Substitutions in a nanobody designed against the thioesterase PaaI

The target was the bacterial hydroxyphenylacetyl-CoA thioesterase PaaI.

Target sequence: MQQQAEKVVKTMLEKDAYSRWLGIELVKIAPGTAVVRMKVRGEMLNGFGVCHGGITYALADSAFAFAANTQGRISMSIQNSISYTRQVQLDDLLTASAVESSPGDKIAVYDVIVTNQRNEEVALFRGTVYRTSKELIAHA

Starting nanobody (VHH), numbered sequentially along the chain: QVQLQESGGGLVQPGGSLRLSCAASGDISRALAMGWYRQSPGKQRELVATIYGGDVTNHVYSVKGRFTISRENAKNAWYLQMNSLKPEDTGVYYCHARINIDVSSWGQGTQVTVSS

In silico complex, binder last:
Amino acid sequence: MQQQAEKVVKTMLEKDAYSRWLGIELVKIAPGTAVVRMKVRGEMLNGFGVCHGGITYALADSAFAFAANTQGRISMSIQNSISYTRQVQLDDLLTASAVESSPGDKIAVYDVIVTNQRNEEVALFRGTVYRTSKELIAHA
Amino acid sequence: QVQLQESGGGLVQPGGSLRLSCAASGDISRALAMGWYRQSPGKQRELVATIYGGDVTNHVYSVKGRFTISRENAKNAWYLQMNSLKPEDTGVYYCHARINIDVSSWGQGTQVTVSS
Repeated sequence: MQQQAEKVVKTMLEKDAYSRWLGIELVKIAPGTAVVRMKVRGEMLNGFGVCHGGITYALADSAFAFAANTQGRISMSIQNSISYTRQVQLDDLLTASAVESSPGDKIAVYDVIVTNQRNEEVALFRGTVYRTSKELIAHA
Repeated sequence: QVQLQESGGGLVQPGGSLRLSCAASGDISRALAMGWYRQSPGKQRELVATIYGGDVTNHVYSVKGRFTISRENAKNAWYLQMNSLKPEDTGVYYCHARINIDVSSWGQGTQVTVSS
């Protein structure tokens, strides 16, 4: 399970040009769990000079997707929500930690907390997946 | 609804050690974050250390190398091992858990006094 989780997520990230452009770094992968990190860059700021909410969402969504797919079956996002609880600034180091909150064979729910380098909460995210019967890595 | 209770505080000499425990009344195995905070007289409550899913930990700079946060899911508990205590570590220590995106909880606090 642990080796499968790590292999699946590494494969996903290697094929994910958007996450690589964001600079997303894997911190910890385990069954049902993912912790990722990224640094906020200048091109990620909105017109008010703070981090665009879409960037924070993308980090949380990546943590969610990685955590959901650790079990090996292709799992599709069907509903997500995010609440932004603190401004994010240039050069902030964001950590997103996703945990399976409601396990299920077909429908599963994951909660994600995003924190900054001072461990202040900046966003709270919930995502729901549908698990297909197809394996992400076809044992080859 | 999850209740948290700290224990392990007390009076200790500088250079000494204490271990704080936080016991939860319910399952914390899926909690998003668990942490320790402290409040010195006349100051705001400040973060000391946090533990996330997968046992990823962070400690604030002032305690790195001296304090260690850890958890035991089987006991619904987490801990703060405090070594090389200094007078500036004096304060009320609180445990906190982000149980899920809707719910968080605080303990009542335990006094730590570092004094000769």

All structures and binding effects described here were predicted by computation, and none was measured experimentally.

The first variant had glutamate in place of the binder's Asn100, a CDR3 residue that grazed target Asp111 and Arg126. For the complex, this was predicted to be a strongly affinity-reducing change. No reliable bound structure emerged, so repulsion between the added carboxylate and target Asp111 was only a possible explanation. The starting design remained the template.

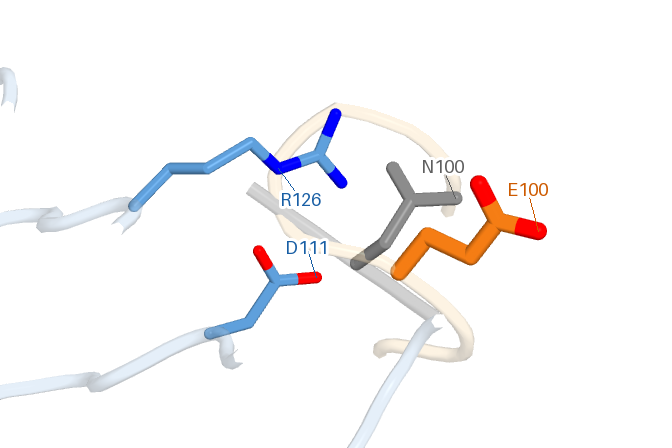
Glutamate (orange) in place of binder Asn100 (gray), with target Asp111 and Arg126 (blue). Each close-up shows one of several predicted models, with close polar atoms joined by dashes; some don't hold up in repeat predictions, and the text doesn't count them.

In CDR1, methionine was put in place of Ala33, which had only light contact with target Ile113. The variant showed better predicted binding and became the template. Met33 rested against target Ile113 and Thr115, while binder Tyr52 gained contact with target Thr95 and binder Arg30 left target Pro103. A larger hydrophobic side chain probably suited this strand surface better than a lone methyl group.

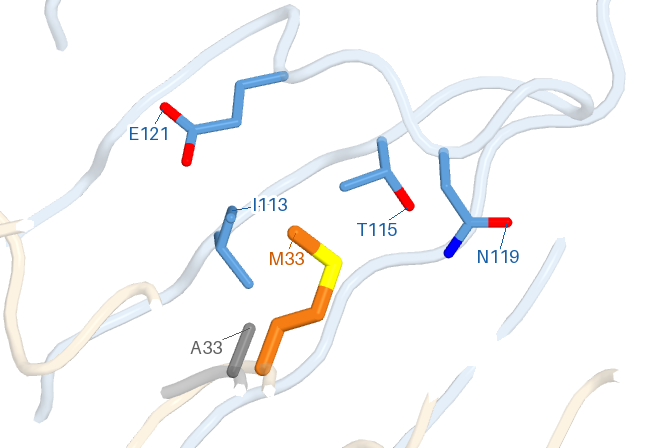
Methionine in place of binder Ala33, with target Ile113, Thr115, Asn119 and Glu121.

One variant combined glycine in place of Ala31 and isoleucine in place of Leu32, both in CDR1, with asparagine in place of Arg98 in CDR3. Ala31 had brushed target Val99, and Leu32 had lain across target Val99, Asp111, Val112 and Ile113. Arg98 had contacted target Ile113 and Leu124 and formed a salt bridge with Glu121. After these substitutions, the binder was expected to bind far more loosely. It could not be placed reliably on the target. Loss of the salt bridge, altered branching or a more flexible loop could each have contributed.

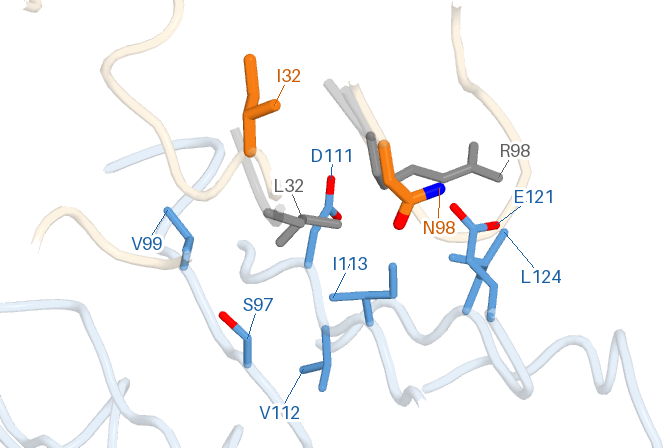
Isoleucine in place of binder Leu32 and asparagine in place of Arg98, laid onto the template's pose near target Val99, Asp111, Ile113, Glu121 and Leu124.

Leucine was introduced in place of Gly54, a CDR2 residue in faint contact with target Lys28 and Thr33. Bearing this substitution, the binder was predicted to bind less strongly. Leu54 made a backbone hydrogen bond to target Lys28 and lay against Lys28, Ile29, Ala30 and Thr33. These added contacts did not explain the decline, although the loop may have depended on the backbone freedom of glycine.

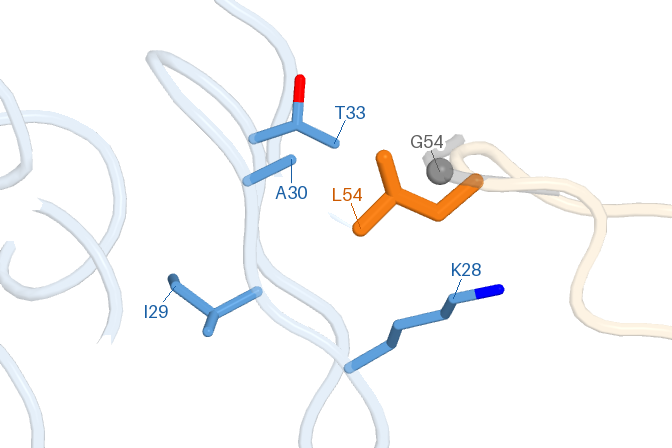
Leucine in place of binder Gly54, with target Lys28, Ile29, Ala30 and Thr33.

Alanine was tried in place of Arg98, the CDR3 partner of target Ile113, Leu124 and Glu121. In the modelled complex, the change greatly reduced affinity. Ala98 scarcely reached target Ile113, the binder shifted, and its Thr50 lost a hydrogen bond to target Asn119. Arginine probably anchored the binder through both its charged tip and its long aliphatic stem.

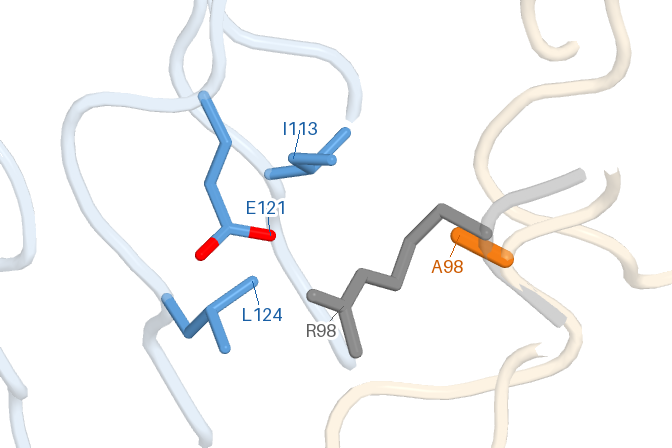
Alanine in place of binder Arg98, with target Ile113, Glu121 and Leu124.

Another CDR3 variant had phenylalanine in place of Ile101, which sat against target Asp111, Leu124, Phe125 and Arg126. It showed poorer computed binding. The ring kept the same neighbours, and binder Gly54 gained a backbone hydrogen bond to target Lys28. However, binder Leu32 lost contact with target Val112, and binder Asn58 lost its hydrogen bond to target Asn119. Accommodating the bulkier side chain may have disturbed the fit elsewhere.

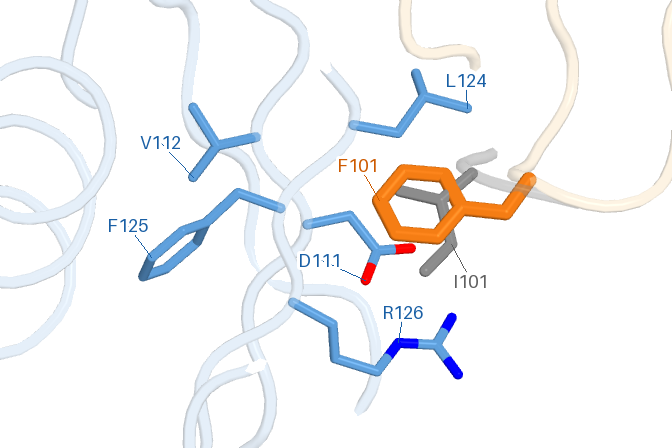
Phenylalanine in place of binder Ile101, with target Asp111, Leu124, Phe125 and Arg126.

Serine was put in place of Met33, which lay on target Ile113 and Thr115. After this substitution, the binder was expected to bind more loosely. Ser33 only skimmed target Ile113, and a new backbone hydrogen bond from binder Gly53 to target Ser97 did not compensate. Like alanine, serine seemed to offer too little nonpolar bulk, and the template kept methionine.

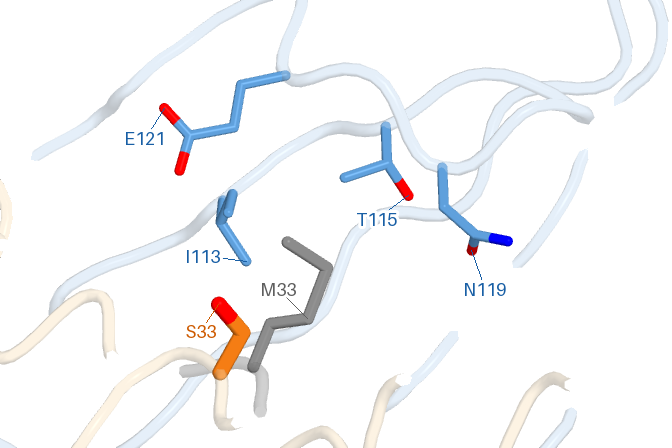
Serine in place of binder Met33, with target Ile113, Thr115, Asn119 and Glu121.

In CDR2, lysine was tried in place of Gly53, which lightly touched target Thr33, Val35, Ser97 and Val99. With this substitution, the binder was modelled as binding less strongly. Lys53 leaned on target Thr33 and Val99, but binder Leu32 and Met33 lost their packing against target Val112 and Ile113, respectively. The long side chain may have crowded CDR1 away from its preferred position.

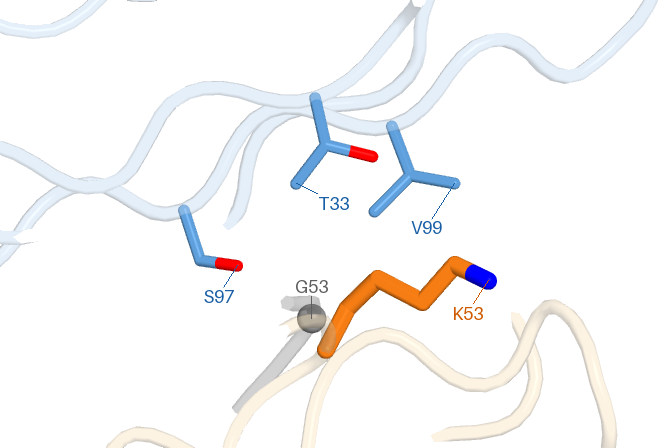
Lysine in place of binder Gly53, with target Thr33, Ser97 and Val99.

A variant spanning all three CDRs had tyrosine in place of Leu32, tyrosine in place of Asn58 and alanine in place of Asp102. In the template, Leu32 occupied the patch around target Val99 and Ile113, Asn58 hydrogen-bonded to target Asn119, and Asp102 grazed target Arg126. The combination was computed to be a strongly affinity-reducing change. No dependable complex was obtained. Tyrosine may have been too large for position 32, but its effect could not be separated from the others.

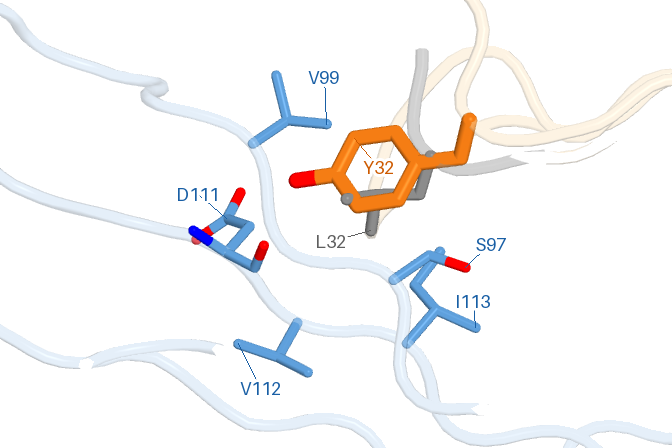
Tyrosine in place of binder Leu32, with target Val99, Asp111, Val112 and Ile113.

Arginine was introduced in place of Tyr52, a CDR2 residue that covered target Thr95, Ser97 and Thr115 and hydrogen-bonded to Thr115 and Asn119. The variant showed better predicted binding and became the template. Arg52 kept those hydrogen bonds and added one to target Ser97, suggesting that a flexible guanidinium donor suited this cluster of hydroxyl and amide groups. Binder Arg30 regained target Pro103, although binder Val56 left target Val35 and binder Asn58 lost its bond to target Asn119.

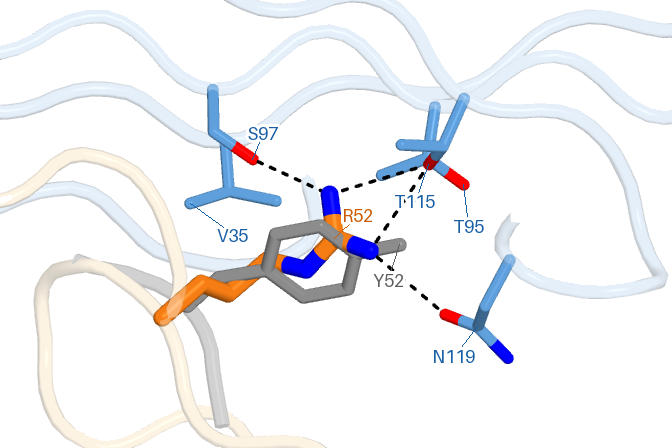
Arginine in place of binder Tyr52, with target Thr95, Ser97, Thr115 and Asn119.

Asparagine was put in place of Arg30 in CDR1, which hydrogen-bonded to the backbone of target Glu100 and rested on Ser101 and Pro103. After the substitution, the binder was expected to bind about as before. Asn30 only brushed target Val99 and Glu100, while binder Val56 recovered target Val35. The arginine's contacts thus appeared dispensable or easily offset, and the template was unchanged.

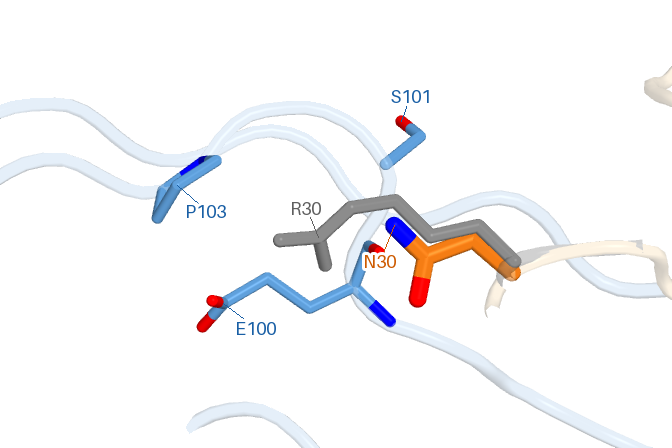
Asparagine in place of binder Arg30, with target Glu100, Ser101 and Pro103.

Arginine was then tried in place of Leu32, which nestled against target Val99, Asp111, Val112 and Ile113. Bearing it, the binder was predicted to bind far less strongly. Its position on the target could not be established. Despite the nearby aspartate, this largely nonpolar patch probably could not accommodate a long, charged side chain.

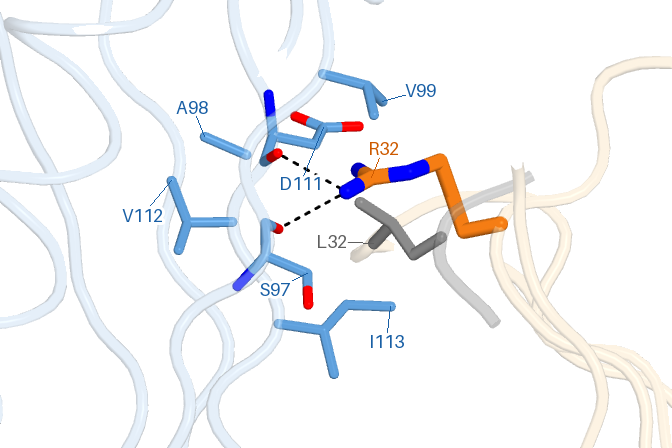
Arginine in place of binder Leu32, with target Val99, Asp111, Val112 and Ile113.

The next variant had isoleucine in place of Met33, the CDR1 contact for target Ile113 and Thr115. For the complex, this was predicted to be a roughly affinity-neutral change. Ile33 gave up that packing and merely grazed target Asn119, while binder Arg52 gained target Thr95 and binder Val56 gained target Val35. Those gains may have compensated, or hydrophobic bulk at position 33 may have mattered more than its exact contacts. The template retained methionine.

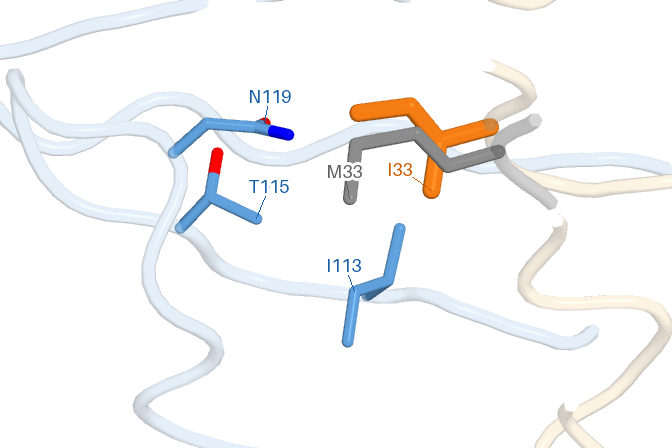
Isoleucine in place of binder Met33, with target Ile113, Thr115 and Asn119.

Tyrosine in place of Asn58 was combined with valine in place of Ile101 and glutamate in place of Val103, both in CDR3. Asn58 had lightly touched target Asn119, Ile101 had contacted target Asp111, Leu124, Phe125 and Arg126, and Val103 had no lasting target contact. The variant showed better computed binding and became the template. Tyr58 lay against target Asn119. Val101 lost target Phe125 but kept its other neighbours and made a backbone hydrogen bond to Asp111, while binder Glu103 found no steady partner. The aromatic packing or a closer approach of the CDR3 backbone could have helped, but no substitution was isolated.

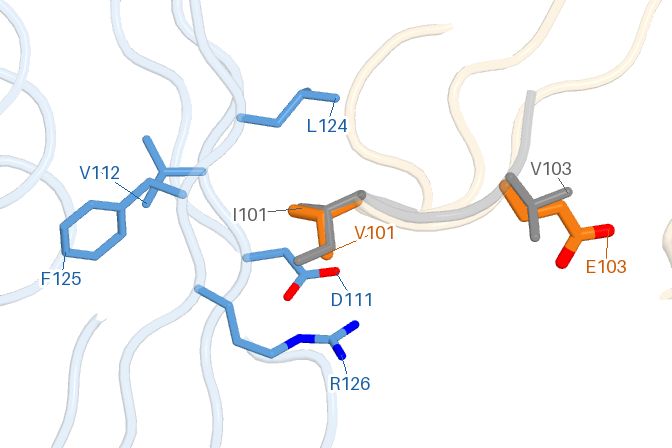
Valine in place of binder Ile101 and glutamate in place of Val103, with target Asp111, Leu124, Phe125 and Arg126.

A CDR2 variant had aspartate in place of Arg52, glutamine in place of Gly53 and serine in place of Tyr58. Arg52 had contacted target Val35 and hydrogen-bonded to Ser97, Thr115 and Asn119. Gly53 had skimmed target Thr33 and Val35, and Tyr58 had covered target Asn119. With these substitutions, the binder was expected to bind more loosely. Asp52 engaged only target Ser97, Gln53 met target Val99, and Ser58 hydrogen-bonded to target Asn119. Binder Met33 and Val56 lost target Thr115 and Lys28, respectively. The shorter reach at position 52 and added bulk at 53 were both plausible causes.

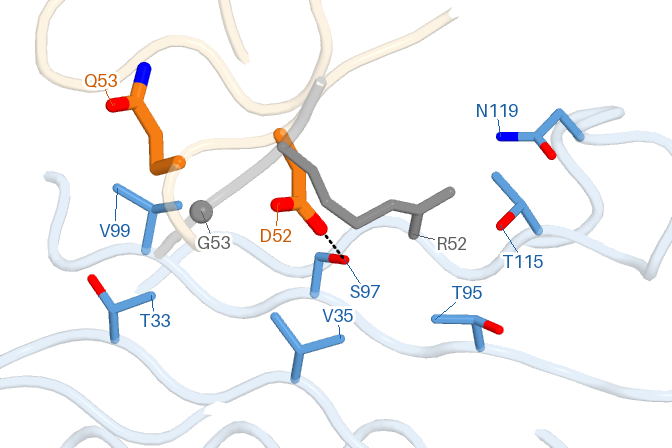
Aspartate in place of binder Arg52 and glutamine in place of Gly53, with target Val35, Ser97, Val99, Thr115 and Asn119.

Another variant had isoleucine in place of Leu32, phenylalanine in place of Tyr58 and histidine in place of Asn100. Leu32 had spanned target Val99 and Asp111 to Ile113, Tyr58 had rested on target Asn119, and Asn100 had grazed target Asp111 and Arg126. Bearing these substitutions, the binder was predicted to bind far less strongly. Ile32 lost target Val112, Phe58 stayed on target Asn119, and His100 hydrogen-bonded to target Asp111. These modest differences did not explain so large a decline. Both variants containing Ile32 fared badly, which suggested a poor fit for beta branching, but each carried other substitutions.

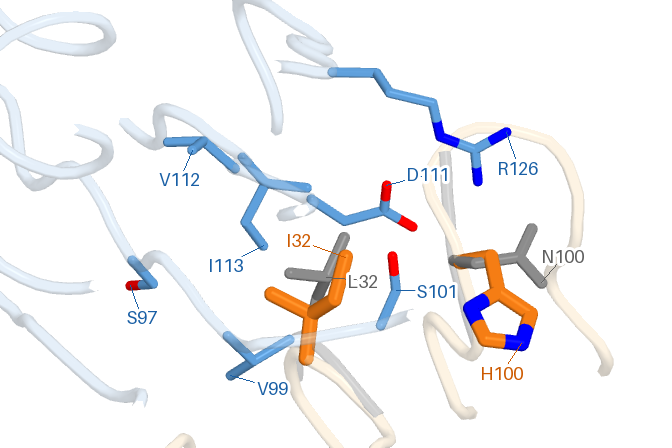
Isoleucine in place of binder Leu32 and histidine in place of Asn100, with target Val99, Asp111, Val112, Ile113 and Arg126.

The best design carried Met33, Arg52, Tyr58, Val101 and Glu103. It was predicted to bind far better than the starting nanobody, and its interface was modelled with confidence.

Final sequence: QVQLQESGGGLVQPGGSLRLSCAASGDISRALMMGWYRQSPGKQRELVATIRGGDVTYHVYSVKGRFTISRENAKNAWYLQMNSLKPEDTGVYYCHARINVDESSWGQGTQVTVSS

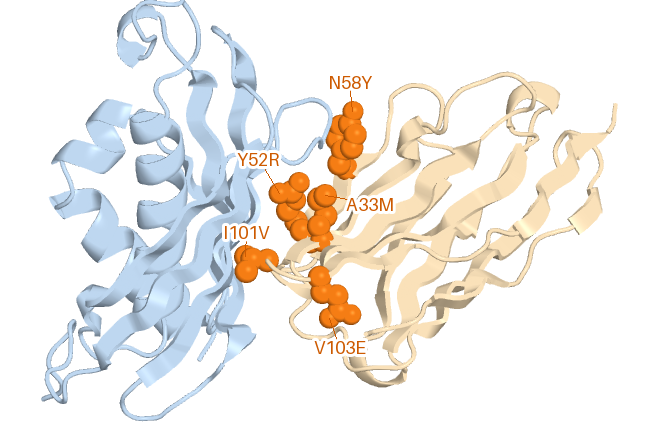
The final complex, with the target pale blue, the binder pale orange and side chains that differ from the start as orange spheres.

Overall, the predictions favored a binder that covered the nonpolar strand surface around target Val99 and Ile113, using leucine at position 32 and a sizeable hydrophobic residue, methionine or isoleucine, at 33. They favored arginine at binder position 98 to pair with target Glu121, and at 52 to hydrogen-bond with target Ser97, Thr115 and Asn119. An aromatic Tyr58 against target Asn119 and a compact Val101 against target Asp111, Leu124 and Arg126 were supported only as a set with binder Glu103. Binder position 30 tolerated asparagine. The substitutions to avoid were arginine at 32, small residues at 33 or 98, bulky replacements for Gly53 or Gly54, glutamate at 100 and phenylalanine at 101.